The target is mitochondrial tyrosine--tRNA ligase from an arthropod, possibly a single domain of it: MSSEELEHIFKSASSASLMLNPGTSILKMAMDAGCFIDENDARRIITAGGFYVNLCRVNNPDLVLIPGAHVLPSGISVLRVGKKNYYLIKWMQ

The starting binder is a nanobody: QVQLVESGGGLVQAGGSLRLSCAASGSISSILAEGWYRQAPGKQRELVATIILEISLKYADSVKGRFTISRDNAKNTVYLQMNSLKPEDTAVYYCRHLLLEDLKPTDYWGQGTQVTVSS

Co-folded model of the target and the binder:
């Protein structure tokens, strides 16, 4: 994927502001960001390898977020479901 | 708002090196992409190098192995180290940042710095 394609994707992606609470799981983050409507679908798709955080696949829905890995230095996370569905999180505070 | 100031351009002989700097001032947050584009006379502006999501580096095929992009977080400055320069690298080089401001991706561009590579 070219950088121009990725920039276009960022400009069309859904965005949300979220609070990073201690103990937040990958699954909770994905649901709060609007990546999935149904929790069972979310768990199935994440486990099957269809979910990415900051361009890296994460397949354990119960993994607790690690700020240094799952939150970029400038305070955002970029989530992807499948090949083309992107979601942006602005982490508050 | 954010202002981008490029520096480090100039005239250099083929085979030489230059280091471009892009200093960002103002409120820098939520970085989606940052990097360098160039435009030669009569040509379209093209990507040279970019840092995507602060973690993924991408380069134009024509500069791979010769150019290196990097960032100094303490100085809010992005660099382009240009080695083994060729006459075809002659262009105005533009710094660009894509930031997520108020949940909206916003582009910032510098005014450009001239790089001229003589044969």
């Amino acid at each position: 994927m070219s950088s121009e394609e990725l920039e276009h994707i960022f400009k069309s992606a859904s965005s949300a502001s979220l609070m990073l609470n201690p103990g937040t799981s990958i699954l909770k983050m994905a649901m709060d960001a609007g990546c999935f409507i149904d929790e069972n679908d979310a768990r199935r798709i994440i486990t099957a390898g269809g979910f990415y955080v900051n361009l890296c696949r994460v397949n354990n829905p119960d993994l607790v977020l690690i700020p240094g890995a799952h939150v970029l230095p400038s305070g955002i996370s970029v989530l992807r479901v499948g090949k083309k569905n992107y979601y942006l999180i602005k982490w508050m505070q | 708002q954010v202002q981008l100031v490029e520096s480090g351009g100039g005239l250099v002989q083929a085979g030489g090196s230059l280091r471009l700097s892009c200093a960002a001032s103002g409120s820098i947050s939520s970085i989606l992409a940052e990097g360098w584009y160039r435009q030669a006379p009569g040509k379209q502006r093209e990507l040279v190098a970019t840092i995507i999501l602060e973690i993924s580096l991408k380069y134009a095929d024509s500069v791979k192995g010769r150019f290196t992009i990097s960032r100094d977080n303490a100085k809010n400055t992005v660099y382009l180290q240009m080695n083994s320069l060729k006459p075809e690298d002659t262009a105005v080089y533009y710094c660009r940042h894509l930031l997520l401001e108020d949940l909206k991706p916003t582009d910032y561009w510098g005014q450009g710095t001239q790089v001229t590579v003589s044969s």

The site combines a target helix (Ser3, Leu6, Glu7, Phe10, Lys11), nearby strands (including Ser15, Ala16, Val78, Leu88, Lys90) and loops (including Leu55 and Leu72 through Ser74). All three of the nanobody's binding loops, CDR1 to CDR3, reach it. Residues are numbered sequentially along each chain, without an antibody numbering scheme.

Every structure and outcome here is a computer prediction, and none is a laboratory measurement. Each variant is made from, and compared with, the best design so far, called the parent. All edits are in the binder.

What does S30M do in CDR1? The binder's Ser30 hydrogen bonds to target Lys90 and, backbone to backbone, to target Ser74. Computed binding goes down sharply, and the variant has no reliable placement on the target. Methionine is longer and lacks a hydroxyl, so it probably suits this polar spot poorly.

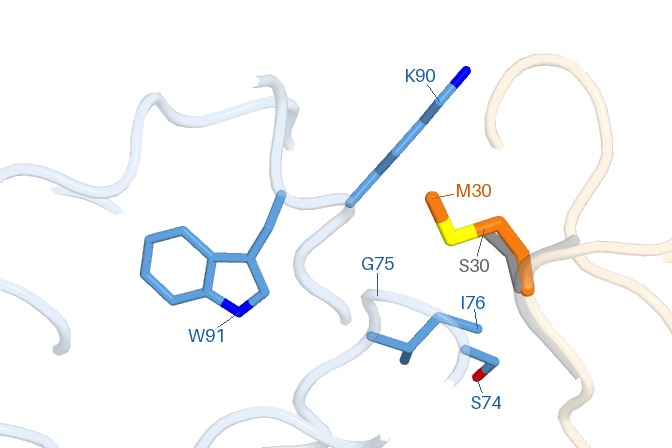
S30M near target Ser74 and Lys90, with the old side chain gray, the new one orange and target residues blue, as in all the close-ups. Dashes in these pictures mark polar contacts in a single prediction; the discussion ignores those that don't recur across predictions.

How does D107S fare? In the parent, Asp107 of CDR3 forms a salt bridge with target Lys11. Computed binding holds about level, and the parent stays. Ser107 makes no lasting contact with the target, which suggests that the bridge adds little, perhaps because water competes well for both charges.

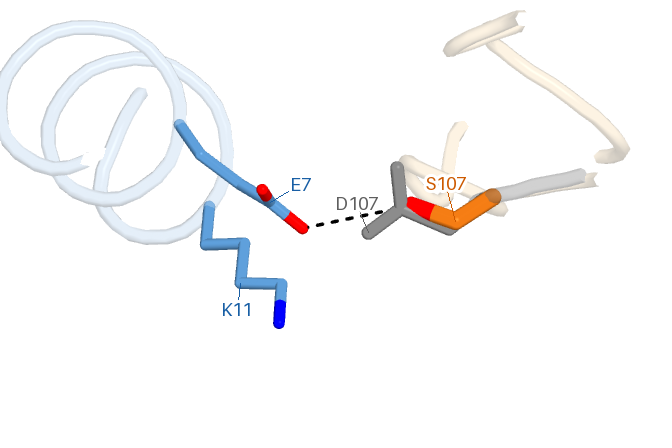
D107S with target Glu7 and Lys11.

What follows from L103F, also in CDR3? The binder's Leu103 rests against target Ser15 and Ala16. Computed binding goes down. Phe103 keeps both neighbors and reaches target Ser17 and Lys90, but binder Ser30 loses its backbone-to-backbone bond with Ser74, and binder Ile52 leaves target Phe10. The larger ring may disturb the fit elsewhere, offsetting its extra reach.

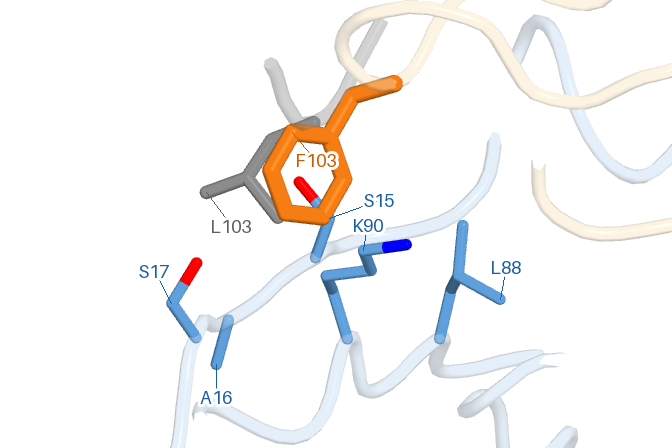
L103F with target Ser15, Ala16, Ser17 and Lys90.

What happens when S29G and L98V are made together? Binder Ser29 only grazes target Ser74 and Lys90, while Leu98 in CDR3 lies against target Glu7. The pair takes computed binding down. Gly29 has no stable contact, Val98 sits on target Phe10, and binder Ile52 loses that ring. Either a looser CDR1 or the shorter side chain at 98 could be responsible.

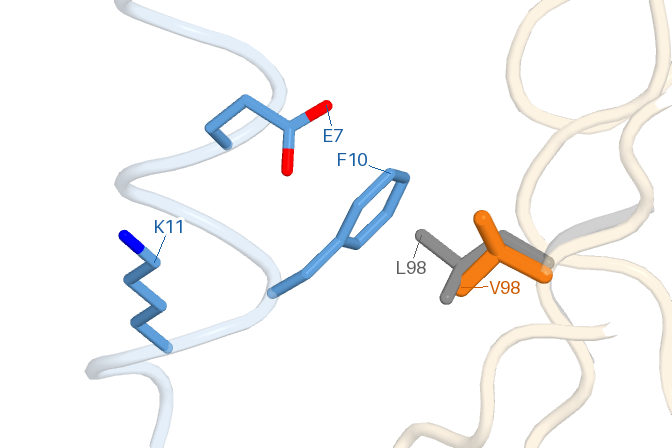
L98V with target Glu7, Phe10 and Lys11.

And L98I on its own? It replaces the same leucine, beside target Glu7, with its isomer. Computed binding goes down. Like valine, Ile98 settles on target Phe10 while binder Ile52 loses contact there. Both replacements branch right next to the backbone, a shape that may fit this position less well than leucine's.

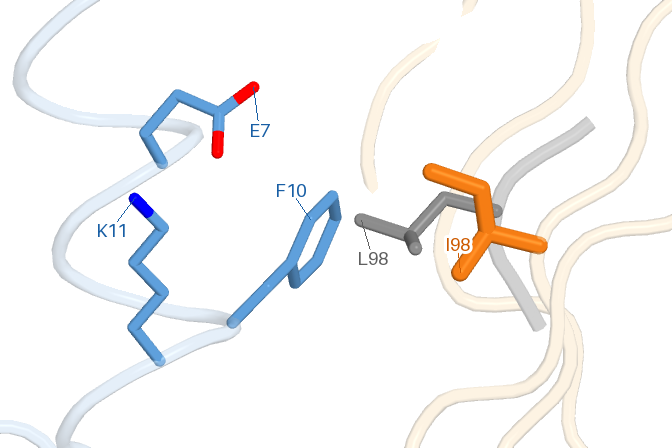
L98I with target Glu7, Phe10 and Lys11.

What comes of L32K with A33V? In CDR1, Leu32 sits against target Phe10 and Leu88, and Ala33 has no consistent partner. Down goes computed binding, and the model cannot place the variant with confidence. A charged lysine between two hydrophobic side chains is a plausible cause, though the valine's share cannot be separated out.

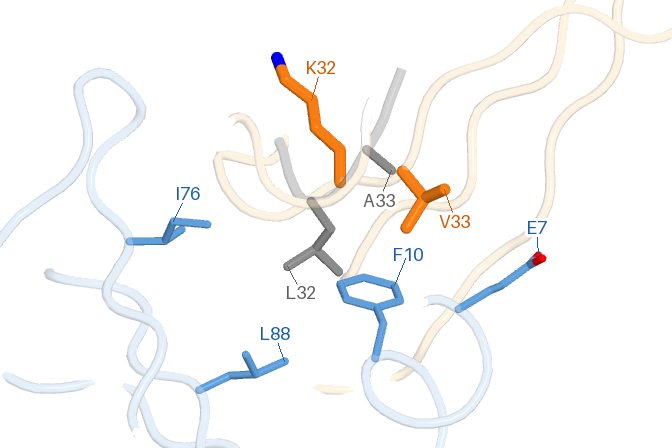
L32K and A33V with target Glu7, Phe10, Ile76 and Leu88.

How does CDR2 respond to L53P? The binder's Leu53 nestles among target Phe10, Leu55, Leu72 and Val78. Computed binding goes down steeply, leaving no trustworthy arrangement to inspect. Proline probably cannot reach as far into this hydrophobic patch, and its ring may also force the loop into a different shape.

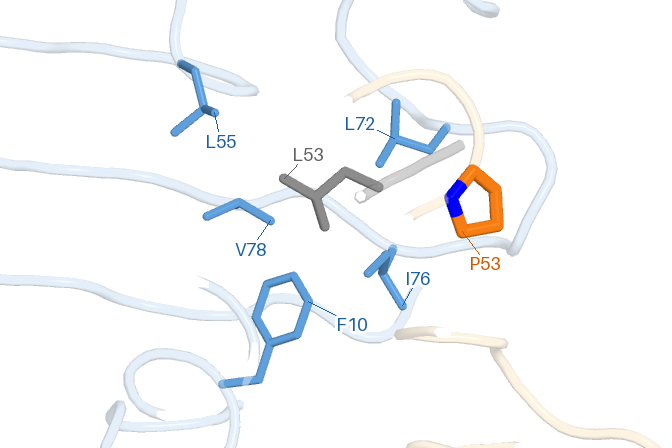
L53P with target Phe10, Leu55, Leu72 and Val78.

What about E54W together with I55Q? Binder Glu54 lies along target Pro73 and Ser74, hydrogen bonding to both the backbone and the side chain of the serine. Binder Ile55 touches target Leu72. Computed binding goes a long way down, and the complex becomes uncertain. Tryptophan cannot accept hydrogen bonds as a carboxylate does, and glutamine is a polar partner for leucine, so either edit could contribute.

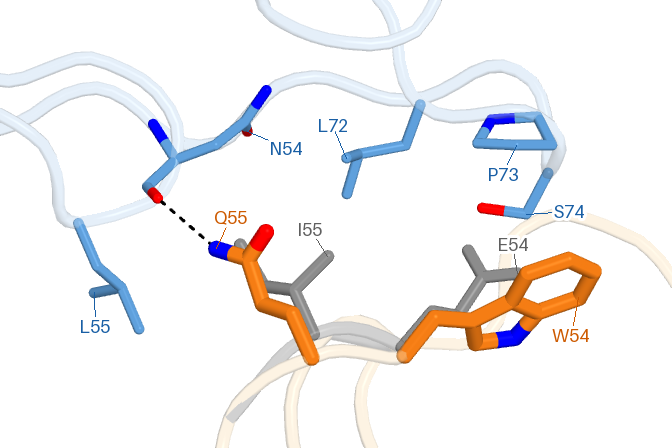
E54W and I55Q with target Leu72, Pro73 and Ser74.

Where does S56L lead? Ser56 in CDR2 just brushes target Leu55. Computed binding goes up, and this variant becomes the parent. Leu56 touches target Leu6 and Leu55 only lightly, and binder Ile55 loses target Leu72, so the contacts do not readily explain the gain. A nonpolar side chain may simply suit the space near two leucines.

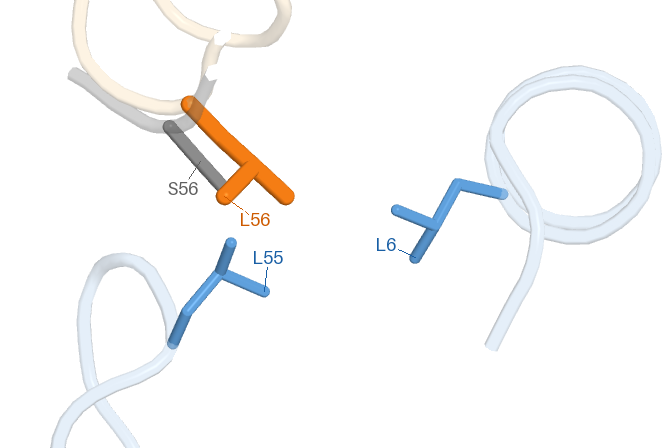
S56L with target Leu6 and Leu55.

What is the effect of pairing E54Y with P105E? Binder Glu54 holds the target's Pro73 and Ser74, and Pro105 in CDR3 leans on target Lys11. Computed binding goes down heavily, with no dependable placement. Losing the carboxylate at 54 is again a suspect, but replacing proline may also loosen CDR3, and the two effects cannot be told apart.

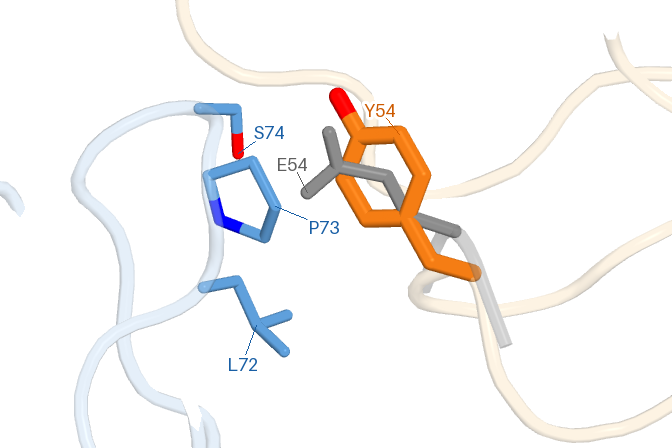
E54Y with target Leu72, Pro73 and Ser74.

What does L53I make of the hydrophobic patch? Binder Leu53 contacts target Phe10, Leu55, Leu72 and Val78. Computed binding goes up, giving a new parent. Ile53 keeps all of these except Leu72, which binder Ile55 takes up again, and binder Leu56 now settles against target Leu55. Isoleucine retains the bulk that proline lacks, and its shape seems to let the neighboring residues sit closer.

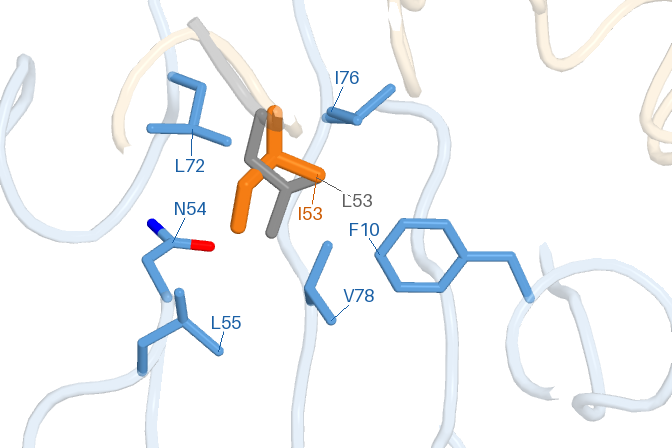
L53I with target Phe10, Leu55, Leu72 and Val78.

How does L56G compare with this parent? Binder Leu56 now lies against target Leu55. With glycine, computed binding goes down. Gly56 keeps no regular contact, and binder Ile55 slips off target Leu72, although Ile53 picks up that residue and target Asn54. Leucine has now outdone both serine and glycine here, which points to a benefit from nonpolar bulk.

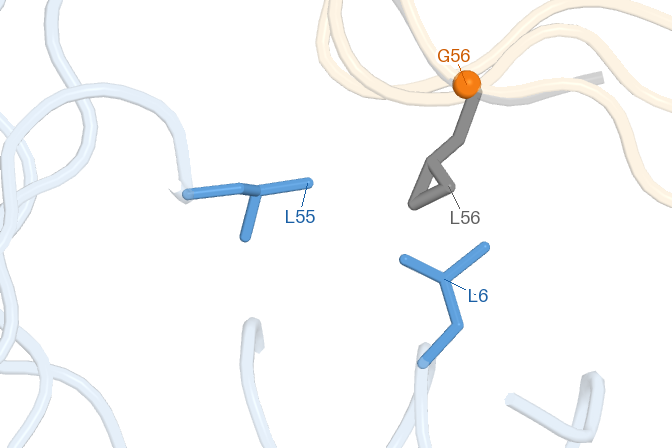
L56G with target Leu6 and Leu55.

What do A33M and K58I do in combination? Binder Ala33 scarcely reaches target Glu7. Lys58 in CDR2 hydrogen bonds to the backbone of target Met1 and lies against Ser2 and Ser3. Computed binding goes up, and both edits pass into the parent. Met33 spreads across target Ser3, Glu7 and Phe10, while Ile58 keeps only Ser3. Methionine may fill a gap against the helix, but this variant cannot assign the credit to one edit.

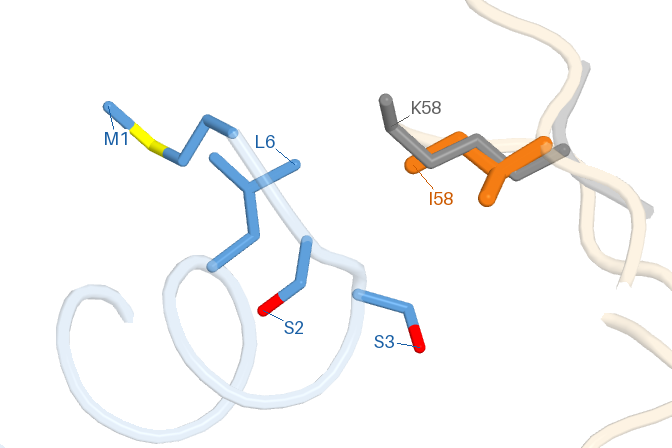
K58I with target Met1, Ser2, Ser3 and Leu6.

What results from T50R? Thr50 in CDR2 makes only glancing contact with target Ser3. Computed binding goes down by a wide margin. Arg50 forms a salt bridge with target Glu7, and binder Met33 adds target Leu6, so the contacts alone do not account for the drop. Binder Arg96 already pairs with Glu7, and a second large, positive side chain may crowd the area or be costly to bury.

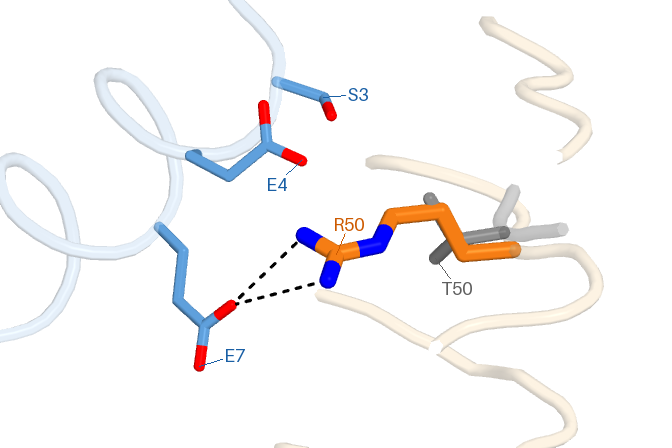
T50R with target Ser3, Glu4 and Glu7.

How does M33Q play out? The binder's Met33 covers target Ser3, Glu7 and Phe10. This edit sends computed binding down. Gln33 merely skims Ser3 and Glu7 and no longer meets Phe10. Since glutamine is similar in length, methionine's nonpolar character probably matters as well as its reach.

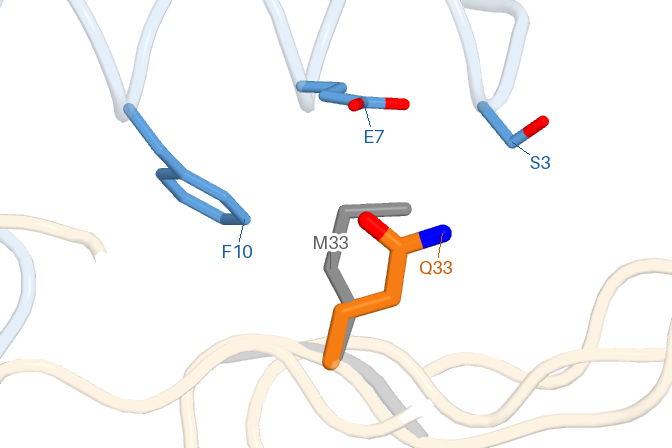
M33Q with target Ser3, Glu7 and Phe10.

What does E54V do as a single edit? Binder Glu54 still rests on target Pro73 and Ser74 and hydrogen bonds to the serine. Computed binding goes far down. Val54 holds no lasting contact with the target. This variant isolates the position and agrees with the tryptophan and tyrosine variants: the glutamate's hydrogen bonds likely anchor CDR2, and none of the three replacements appears able to stand in for them.

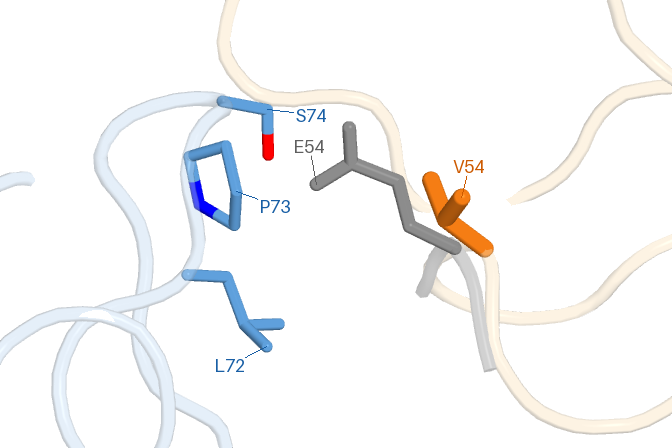
E54V with target Leu72, Pro73 and Ser74.

What happens with L103G? In this parent, binder Leu103 lies along target Ser15, Ala16 and Ser17. Computed binding is essentially unchanged, so the parent is kept. Gly103 makes a backbone hydrogen bond with Ser15, while binder Ser30 loses its bond to target Lys90 and binder Leu56 leaves target Leu55. The new bond may offset the losses. Alongside the phenylalanine result, this suggests that the position tolerates less bulk more easily than more.

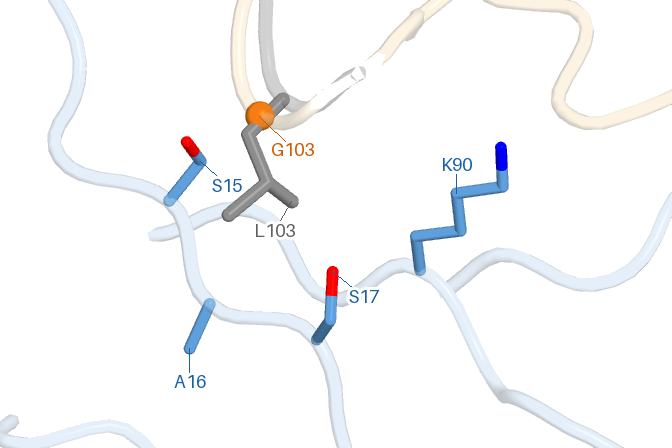
L103G with target Ser15, Ala16, Ser17 and Lys90.

The best design overall carries A33M, L53I, S56L and K58I. Its computed binding is far above that of the starting nanobody, and its interface is predicted with confidence: QVQLVESGGGLVQAGGSLRLSCAASGSISSILMEGWYRQAPGKQRELVATIIIEILLIYADSVKGRFTISRDNAKNTVYLQMNSLKPEDTAVYYCRHLLLEDLKPTDYWGQGTQVTVSS

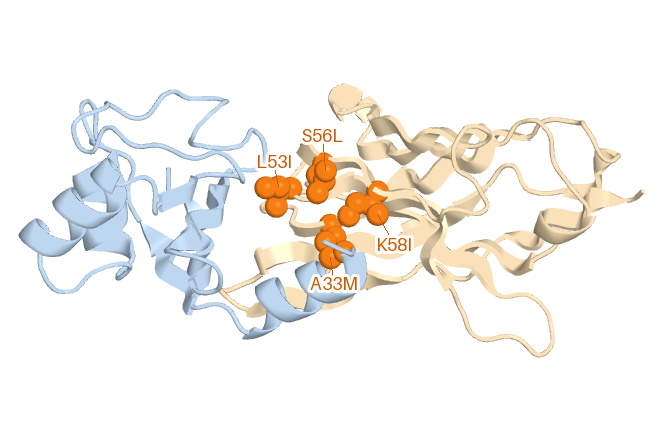
The whole final complex, with the target pale blue, the binder pale orange and the side chains that differ from the start as orange spheres.

The predictions favor a binder that covers the target's hydrophobic patch around Phe10, Leu55, Leu72, Val78 and Leu88 with well-fitted nonpolar side chains. Binder Leu32, Met33, Ile52, Ile53, Ile55, Leu56 and Leu98 supply much of that cover. Shape counts, since isoleucine is preferred to leucine at 53 and the reverse holds at 98. Binder Ile58 accompanies Met33, but its own contribution is untested.

Beside the patch, the predictions favor polar anchors on target Ser74: a glutamate at binder position 54 and a small serine at 30. Binder Asp107 and the side chain at 103 look more dispensable, and an added salt bridge is no guarantee of better computed binding. The changes to avoid are methionine at 30, arginine at 50, proline at 53, glutamine at 33, glycine at 56, phenylalanine at 103 and a hydrophobic replacement for Glu54. Lysine at 32 is also doubtful, though it appears only in a paired edit.